Designing a nanobody against a cytochrome c domain-containing protein

The target is a cytochrome c domain-containing protein from Hyphomicrobiales.

Target sequence: MFRLAMIAAAGFALSQSGAAAQEVSVDFGQHISIIGGCNDCHTVGYNESGGQIDPNLALKGSPEGFEGPWGKTFAKNLRLTVAKMSEDDWVKFSDTFKAAPPMPWYNVHALTDVEARSLYQYIKSLPGGNGDPAPDAIPPKG

Starting nanobody, numbered sequentially along the chain: DVQLQESGGGLVQAGGSLRLSCAASGSISSFVKVGWWRQAPGKEREFVARIDFGGAILLADSVKGRFTISIDSAENTLALQMNRLKPEDTAVYYCFAIDLREYWGQGTQVTVSS

Folding the sequences together gives this model.
């Protein structure tokens, strides 16, 4: 007596491939802050250290001004900037704001939604308190 | 270099609709952002809407629920569907795109009569 073994071939559905969308995350926000050059101006000592980031000091702005035909400007404390905004308001701000030189606001306009939200979350995650505002800009001498 | 050309502007009565188009010399879907700004007489240019590279849409609060922004990849165009138009929507509407720099069209006039 032969038993007929039915071999059920379970067809494997082809998984469609596409590049997985980048998700919003603190780690991606840290990456954006580095490649976007945020620490170059907004973190005291970053350039002199060769790119070391102390998380307790990161993105607190700088009292070291930038002089030029525009007068003297100071890199703002980004922790205070995001602390007064919701994540949605930060996205709108990052799409629309302008700033005096040398702040490259036009590069910030190029952030995607995911990049801007990730940057917001990274800045919000930083330890060591928010610190104080940067000095006010000084207009050019007449 | 990138060329942007708006079309579809004109005169419309309040409550009416218009559809603006923007044709690009390069692939519209490859820009980091594409969108619309507008400038009313005597005012600064103001943001209207944009789509980013990931497909995320941002609309100005003043146009939410009335305007829709979309990309037609087959026609290589950006569109702005404007419904329930108001006199305060009267402006020159500019297409913009961002990749290596910001690119702007010449603008198209939209006039909404009461």
């Amino acid at each position: 007596m032969f038993r007929l073994a039915m071999i059920a071939a379970a067809g494997f559905a082809l998984s469609q491939s596409g590049a997985a969308a980048q998700e919003v995350s603190v780690d991606f926000g840290q990456h954006i802050s580095i490649i976007g050059g945020c620490n170059d101006c907004h973190t005291v000592g970053y350039n002199e250290s060769g790119g070391q980031i102390d998380p307790n000091l990161a993105l607190k702005g700088s009292p070291e001004g930038f002089e030029g035909p525009w007068g003297k400007t100071f890199a703002k404390n980004l922790r205070l900037t995001v602390a007064k905004m919701s994540e949605d308001d930060w996205v709108k701000f990052s799409d629309t704001f302008k700033a005096a030189p040398p702040m490259p606001w036009y590069n910030v306009h190029a952030l995607t939604d995911v990049e801007a939200r990730s940057l917001y979350q990274y800045i919000k995650s930083l330890p060591g308190g928010n610190g104080d505002p940067a000095p006010d800009a000084i207009p050019p001498k007449g | 270099d990138v060329q942007l050309q708006e079309s579809g502007g004109g005169l419309v009565q309040a409550g009416g609709s218009l559809r603006l188009s923007c044709a690009a010399s390069g692939s519209i879907s490859s820009f980091v952002k594409v969108g619309w700004w507008r400038q009313a007489p005597g005012k600064e240019r103001e943001f209207v809407a944009r789509i980013d590279f990931g497909g995320a849409i941002l609309l100005a609060d003043s146009v939410k629920g009335r305007f829709t922004i979309s990309i037609d990849s087959a026609e290589n165009t950006l569109a702005l569907q404007m419904n329930r138009l108001k006199p305060e929507d009267t402006a020159v509407y500019y297409c913009f795109a961002i990749d290596l720099r910001e690119y702007w069209g010449q603008g198209t006039q939209v006039t909404v009569s009461s």

All structures and binding effects described here come from computation, and none has been measured.

1. The starting nanobody is the first template, the best design so far. Its Asp52, in CDR2, rests against target Thr112 and hydrogen-bonds to the backbone of Asp113. With lysine in place of Asp52, is it predicted to bind more tightly? No, less tightly, and the template stays. No reliable binding pose emerges. Aspartate can accept a hydrogen bond from a backbone NH, which the long, positive lysine side chain probably cannot replace.

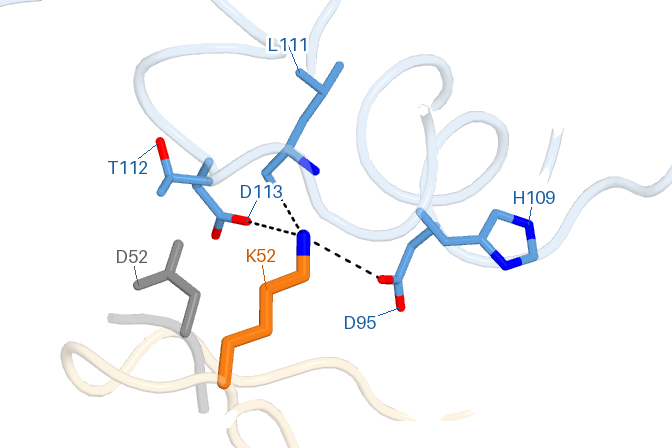
Lysine (orange) in place of binder Asp52 (gray), with target residues in blue, including Thr112 and Asp113. In every panel, a dashed line is a polar contact in that particular model; the discussion ignores those that don't recur across predictions.

2. Binder Lys33, in CDR1, forms a salt bridge with target Asp95, hydrogen-bonds to the backbone of His109 and Leu111, and lies against His109 and Ala110. Glu102, in CDR3, hydrogen-bonds to target His109. If we put arginine in place of Lys33 and threonine in place of Glu102, does the predicted hold change? Yes, it weakens, so neither mutation is kept. The pose is uncertain. Arginine's broad tip may fit poorly, or threonine may fall short of His109; this design cannot separate the two.

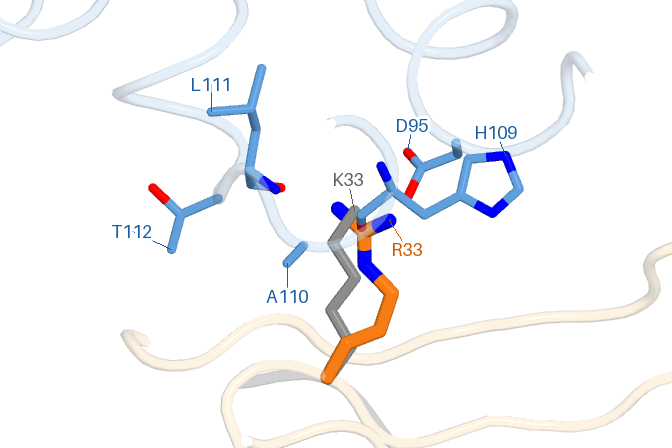
Arginine in place of Lys33, laid onto the template's pose, with target Asp95, His109 and Leu111.

3. Binder Arg50, in CDR2, also forms a salt bridge with target Asp95. What does aspartate in place of Arg50 do to predicted affinity? Affinity decreases, and the template is unchanged. The binder has no dependable placement, plausibly because an attraction is lost and a negative charge now faces an acidic patch.

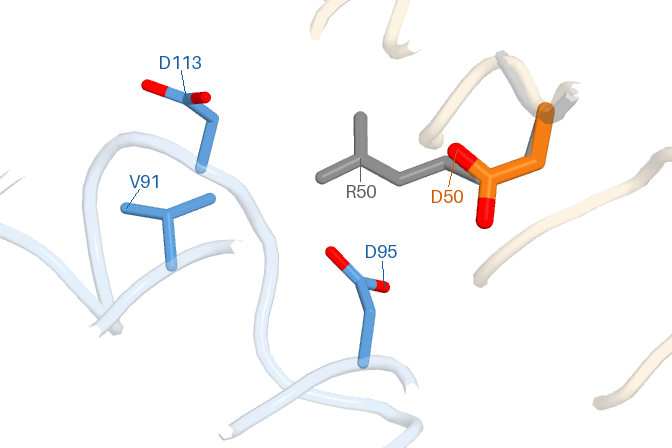
Aspartate in place of Arg50, laid onto the template's pose, with target Val91, Asp95 and Asp113.

4. Binder Phe53, in CDR2, leans on target Thr112. Does glutamine in place of Phe53 improve the computed affinity? Yes, affinity improves, and this design becomes the template. Glutamine makes no consistent contact with the target here, so the contacts do not explain the gain. A polar side chain may simply suit this spot better than an aromatic ring.

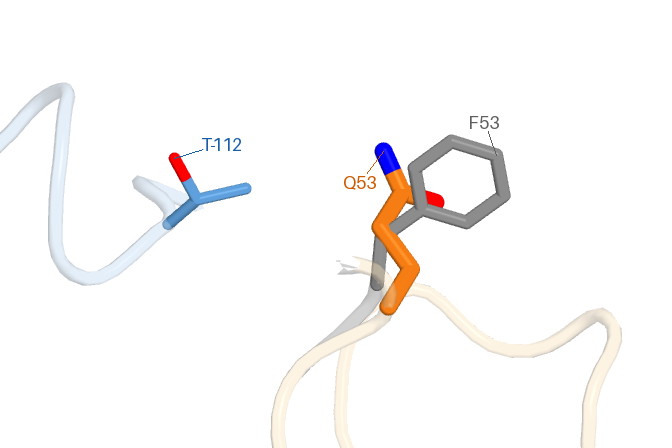
Glutamine in place of Phe53, with target Thr112.

5. In CDR1, binder Val32 sits against target Ala110, while Lys33 bonds to Asp95 and the backbone of His109 and Leu111. With tyrosine in place of Val32 and alanine in place of Lys33, would the binder be expected to lose grip? Yes, its grip would loosen greatly, and both mutations are dropped. No trustworthy pose is found. Alanine can make none of lysine's side-chain bonds, and tyrosine may crowd Ala110, but their shares of the loss are unknown.

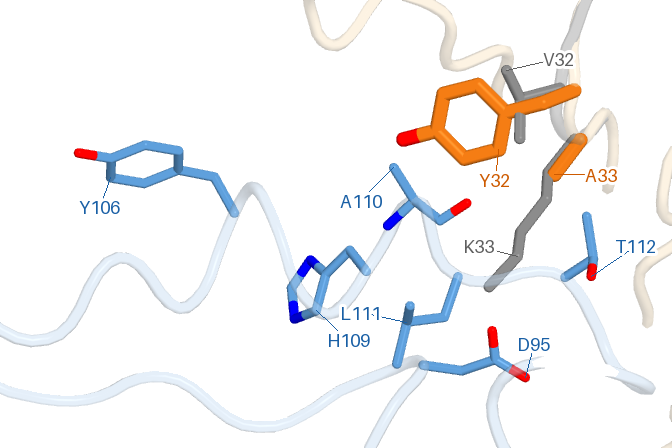
Tyrosine in place of Val32 and alanine in place of Lys33, laid onto the template's pose, with target Asp95, His109, Ala110 and Leu111.

6. Binder Leu58, in CDR2, lies against target Lys92. Is arginine in place of Leu58 likely to hurt the interaction? No, it is predicted to help greatly, and this design becomes the template. Arg58 packs against Lys92 and Asp95 and forms a salt bridge with Asp95. An unfavorable approach of binder Lys64 to target Lys92 also disappears. Arginine probably works because its long stem preserves the packing while its charged tip reaches the acid.

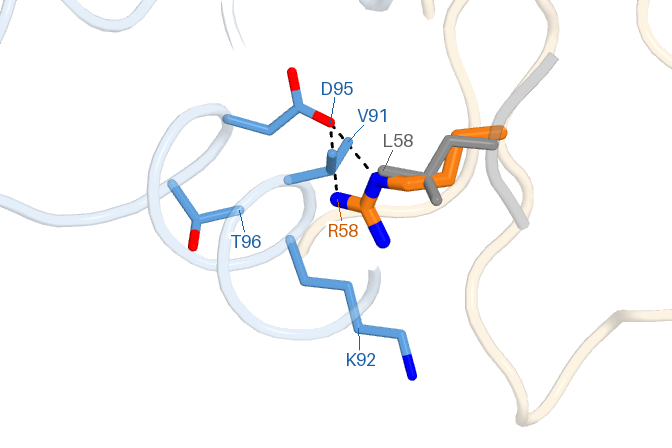
Arginine in place of Leu58, with target Val91, Lys92, Asp95 and Thr96.

7. In the current template, binder Arg50 forms salt bridges with both Asp95 and Asp113 of the target, and Asp52 still meets Thr112 and the Asp113 backbone. With proline in place of Arg50 and asparagine in place of Asp52, is binding predicted to be tighter? No, it is far weaker, and the template stands. The pose is unresolved. Proline removes the positive charge and may distort the strand, so the loss cannot be assigned to asparagine, whose own effect is unknown.

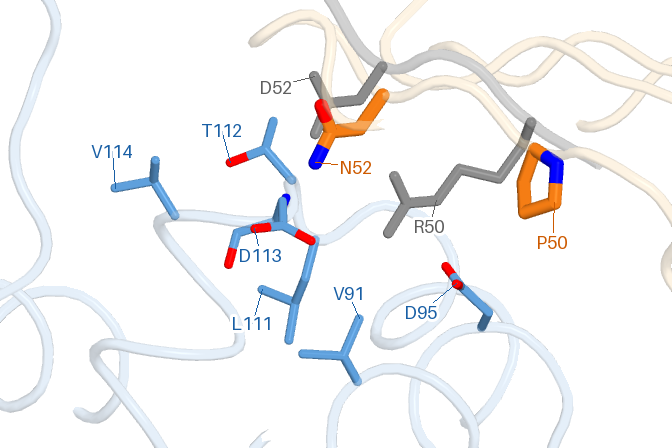
Proline in place of Arg50 and asparagine in place of Asp52, laid onto the template's pose, with target Asp95, Thr112 and Asp113.

8. If we put proline in place of binder Asp52 alone, at its contact with target Thr112 and the Asp113 backbone, does the modelled hold change? Yes, the binder loses much of its hold, and Asp52 stays. No convincing pose results. Proline's ring offers no hydrogen-bond acceptor and restricts the backbone, either of which could unsettle this part of CDR2.

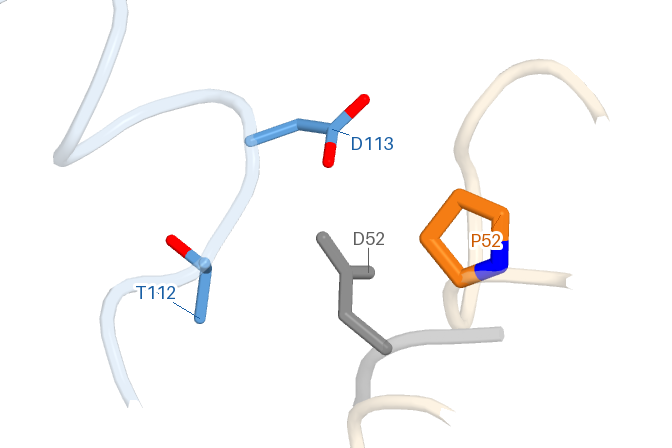
Proline in place of Asp52, with target Thr112 and Asp113.

9. How does glutamine in place of binder Arg50, the partner of target Asp95 and Asp113, affect predicted affinity? Affinity decreases sharply, so the mutation is discarded. Gln50 hydrogen-bonds to Asp95, but the salt bridges from this position are gone. Binder Phe47 also loses its packing against target Thr96, as does Arg58 against Asp95. A neutral hydrogen bond seems a poor substitute for a charge spanning both acids, and Arg50 may help seat its neighbors too.

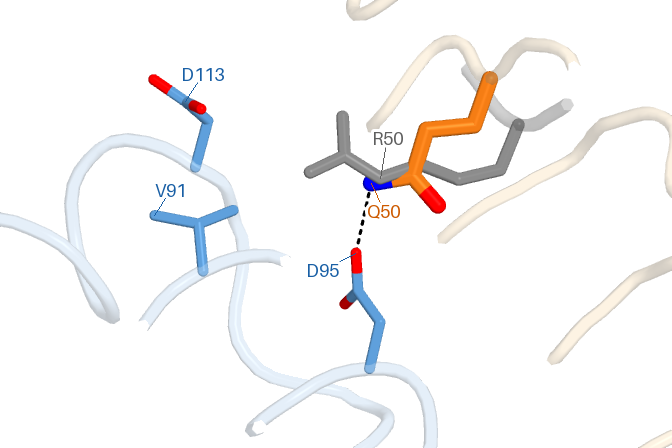
Glutamine in place of Arg50, with target Val91, Asp95 and Asp113.

10. Binder Val32 touches target Ala110, whereas Asp99, in CDR3, has no lasting contact with the target. Do isoleucine in place of Val32 and arginine in place of Asp99 improve the computed affinity? No, affinity is about steady, and the template is retained. Ile32 touches Ala110 as valine does, and Arg99 finds no stable partner. The slightly larger hydrophobic group and the reversed charge both appear tolerated, although opposing effects could cancel.

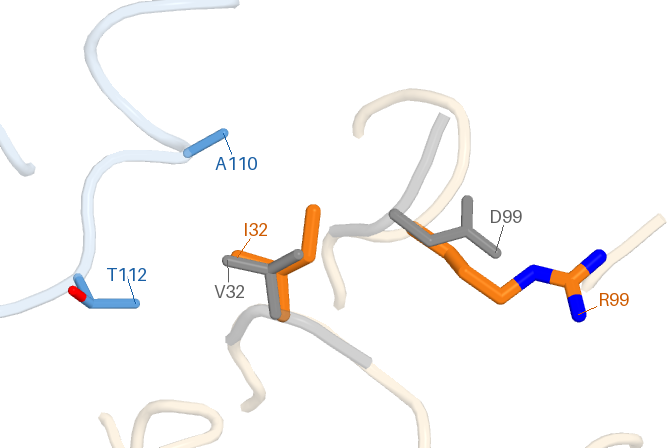
Isoleucine in place of Val32 and arginine in place of Asp99, with target Ala110 and Thr112.

11. With serine in place of binder Arg50, which pairs with target Asp95 and Asp113, would the predicted grip loosen? Yes, it would loosen greatly, and Arg50 stays. The binder cannot be placed with confidence. Serine is short and uncharged, and its result agrees with those for aspartate and glutamine: this position seems to need both reach and positive charge.

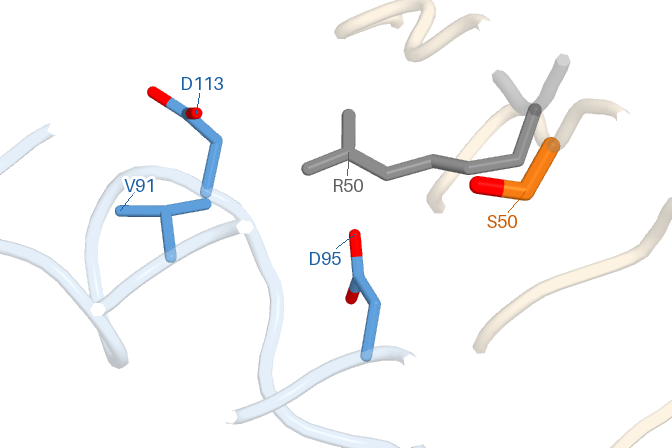
Serine in place of Arg50, with target Val91, Asp95 and Asp113.

12. Binder Lys33 links target Asp95 to the backbone of His109 and Leu111 and also rests on His109. Is threonine in place of Lys33 likely to hurt the interaction? Yes, it is predicted to hurt badly, and the template is unchanged. No reliable pose remains. This mutation isolates Lys33, and it suggests that a short hydroxyl side chain cannot stand in for an amine that reaches an acid and backbone carbonyls at once.

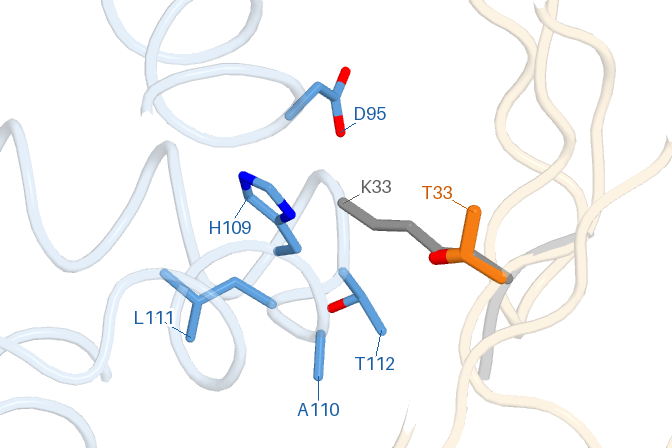
Threonine in place of Lys33, laid onto the template's pose, with target Asp95, His109 and Leu111.

13. Binder Asp52 contacts target Thr112 and the backbone of Asp113. With serine in place of Asp52, is the nanobody predicted to bind more tightly than the template? No, much less tightly, so serine is not kept. The pose is again in doubt. Serine can hydrogen-bond, but it is shorter and neutral, which suggests that the site depends on the reach or charge of the carboxylate.

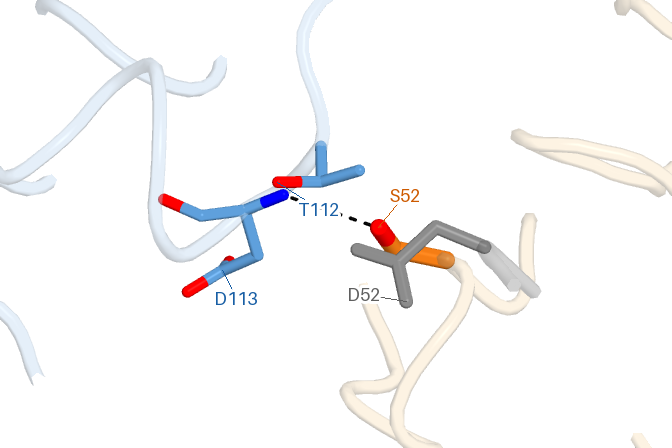
Serine in place of Asp52, with target Thr112 and Asp113.

14. Neither binder Gly54, in CDR2, nor Leu100, in CDR3, is in steady contact with the target. If we put asparagine in place of each, does the predicted hold change? Yes, the binder holds on better, and both mutations enter the template. Asn54 just grazes target Thr112 and Val114, Asn100 makes no consistent contact, and binder Arg50 now also packs against Asp95. CDR2 may settle more snugly, or losing a hydrophobic leucine may help, but neither mutation can be credited alone.

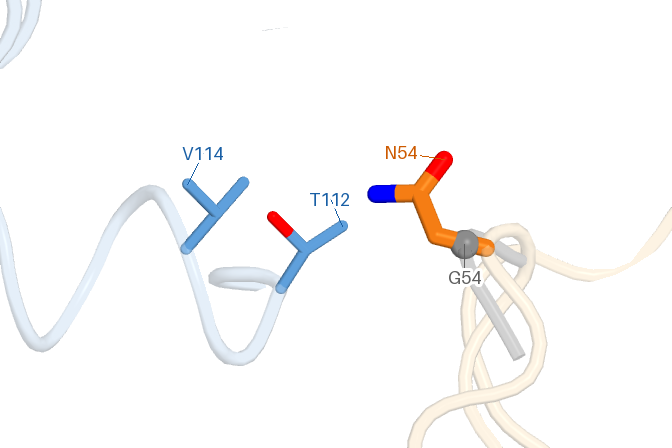
Asparagine in place of Gly54, with target Thr112 and Val114.

15. Binder Ile98, in CDR3, packs against target His109 and Ala110. What is the effect of threonine in place of Ile98 on computed affinity? Affinity decreases, and Ile98 stays. Thr98 only brushes those residues. Being smaller and more polar, it probably covers the histidine ring and alanine methyl group less well.

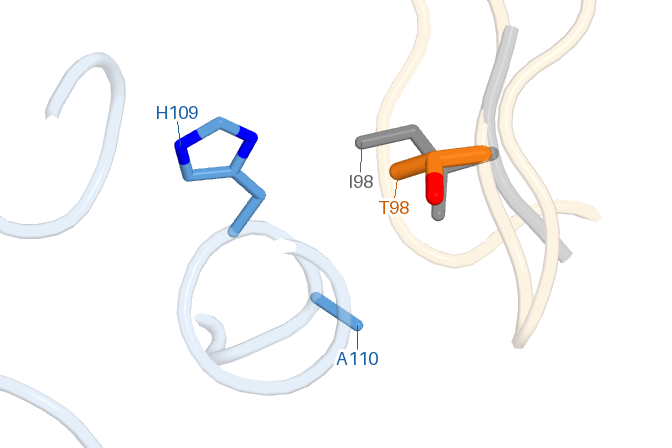
Threonine in place of Ile98, with target His109 and Ala110.

16. Does tyrosine in place of binder Asp52, beside target Thr112 and bonded to the Asp113 backbone, improve the predicted affinity? No, affinity drops steeply, and the template stands. No credible pose is obtained. The ring is probably too bulky, and like lysine, proline and serine, tyrosine lacks the compact carboxylate that seems to fit this stretch of backbone.

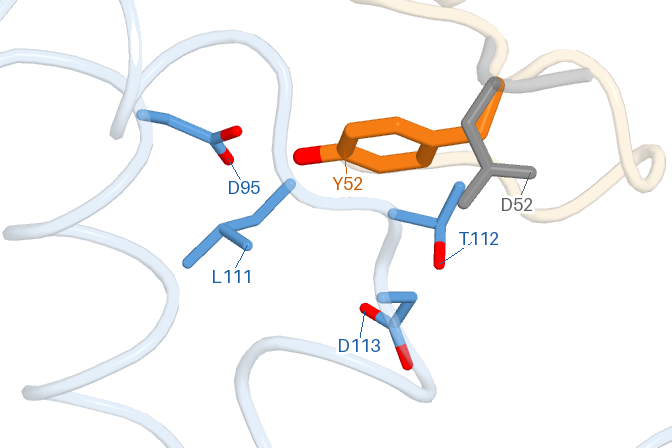
Tyrosine in place of Asp52, laid onto the template's pose, with target Leu111, Thr112 and Asp113.

The best design overall is design 14, which carries glutamine in place of Phe53, asparagine in place of Gly54, arginine in place of Leu58 and asparagine in place of Leu100. It is predicted to bind far better than the starting nanobody, and its interface is modelled with confidence.

Final sequence: DVQLQESGGGLVQAGGSLRLSCAASGSISSFVKVGWWRQAPGKEREFVARIDQNGAIRLADSVKGRFTISIDSAENTLALQMNRLKPEDTAVYYCFAIDNREYWGQGTQVTVSS

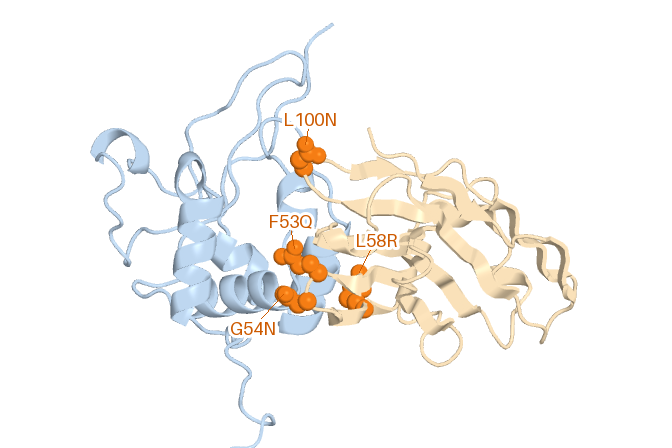
The whole final complex, with the target in pale blue, the binder in pale orange and the side chains that differ from the start as orange spheres.

The predictions favor a binder that surrounds target Asp95 with long, positive side chains. Binder Lys33 reaches it while bonding to the backbone of His109 and Leu111, Arg50 spans Asp95 and Asp113, and Arg58, the most helpful mutation, adds a salt bridge while packing against Lys92. At binder position 52 they favor aspartate, set against Thr112 and the Asp113 backbone.

Around this core, the models favor a hydrophobic side chain such as isoleucine at binder position 98, over target His109 and Ala110, and appear to accept valine or isoleucine at 32. Polar residues suit the final design at 53, where glutamine now rests on Thr112, and at 54 and 100, tested only together. Other modelled contacts have not been tested singly: binder Trp37 and Phe47 with target Thr96, Ala56 with Asp113, Asp61 with Lys92, and Glu102 with His109.

The predictions argue against neutral or acidic residues at binder position 50, short ones at 33, and a smaller polar one at 98. They also disfavor replacing Asp52, where basic, small, cyclic and aromatic substitutes all weaken the computed binding.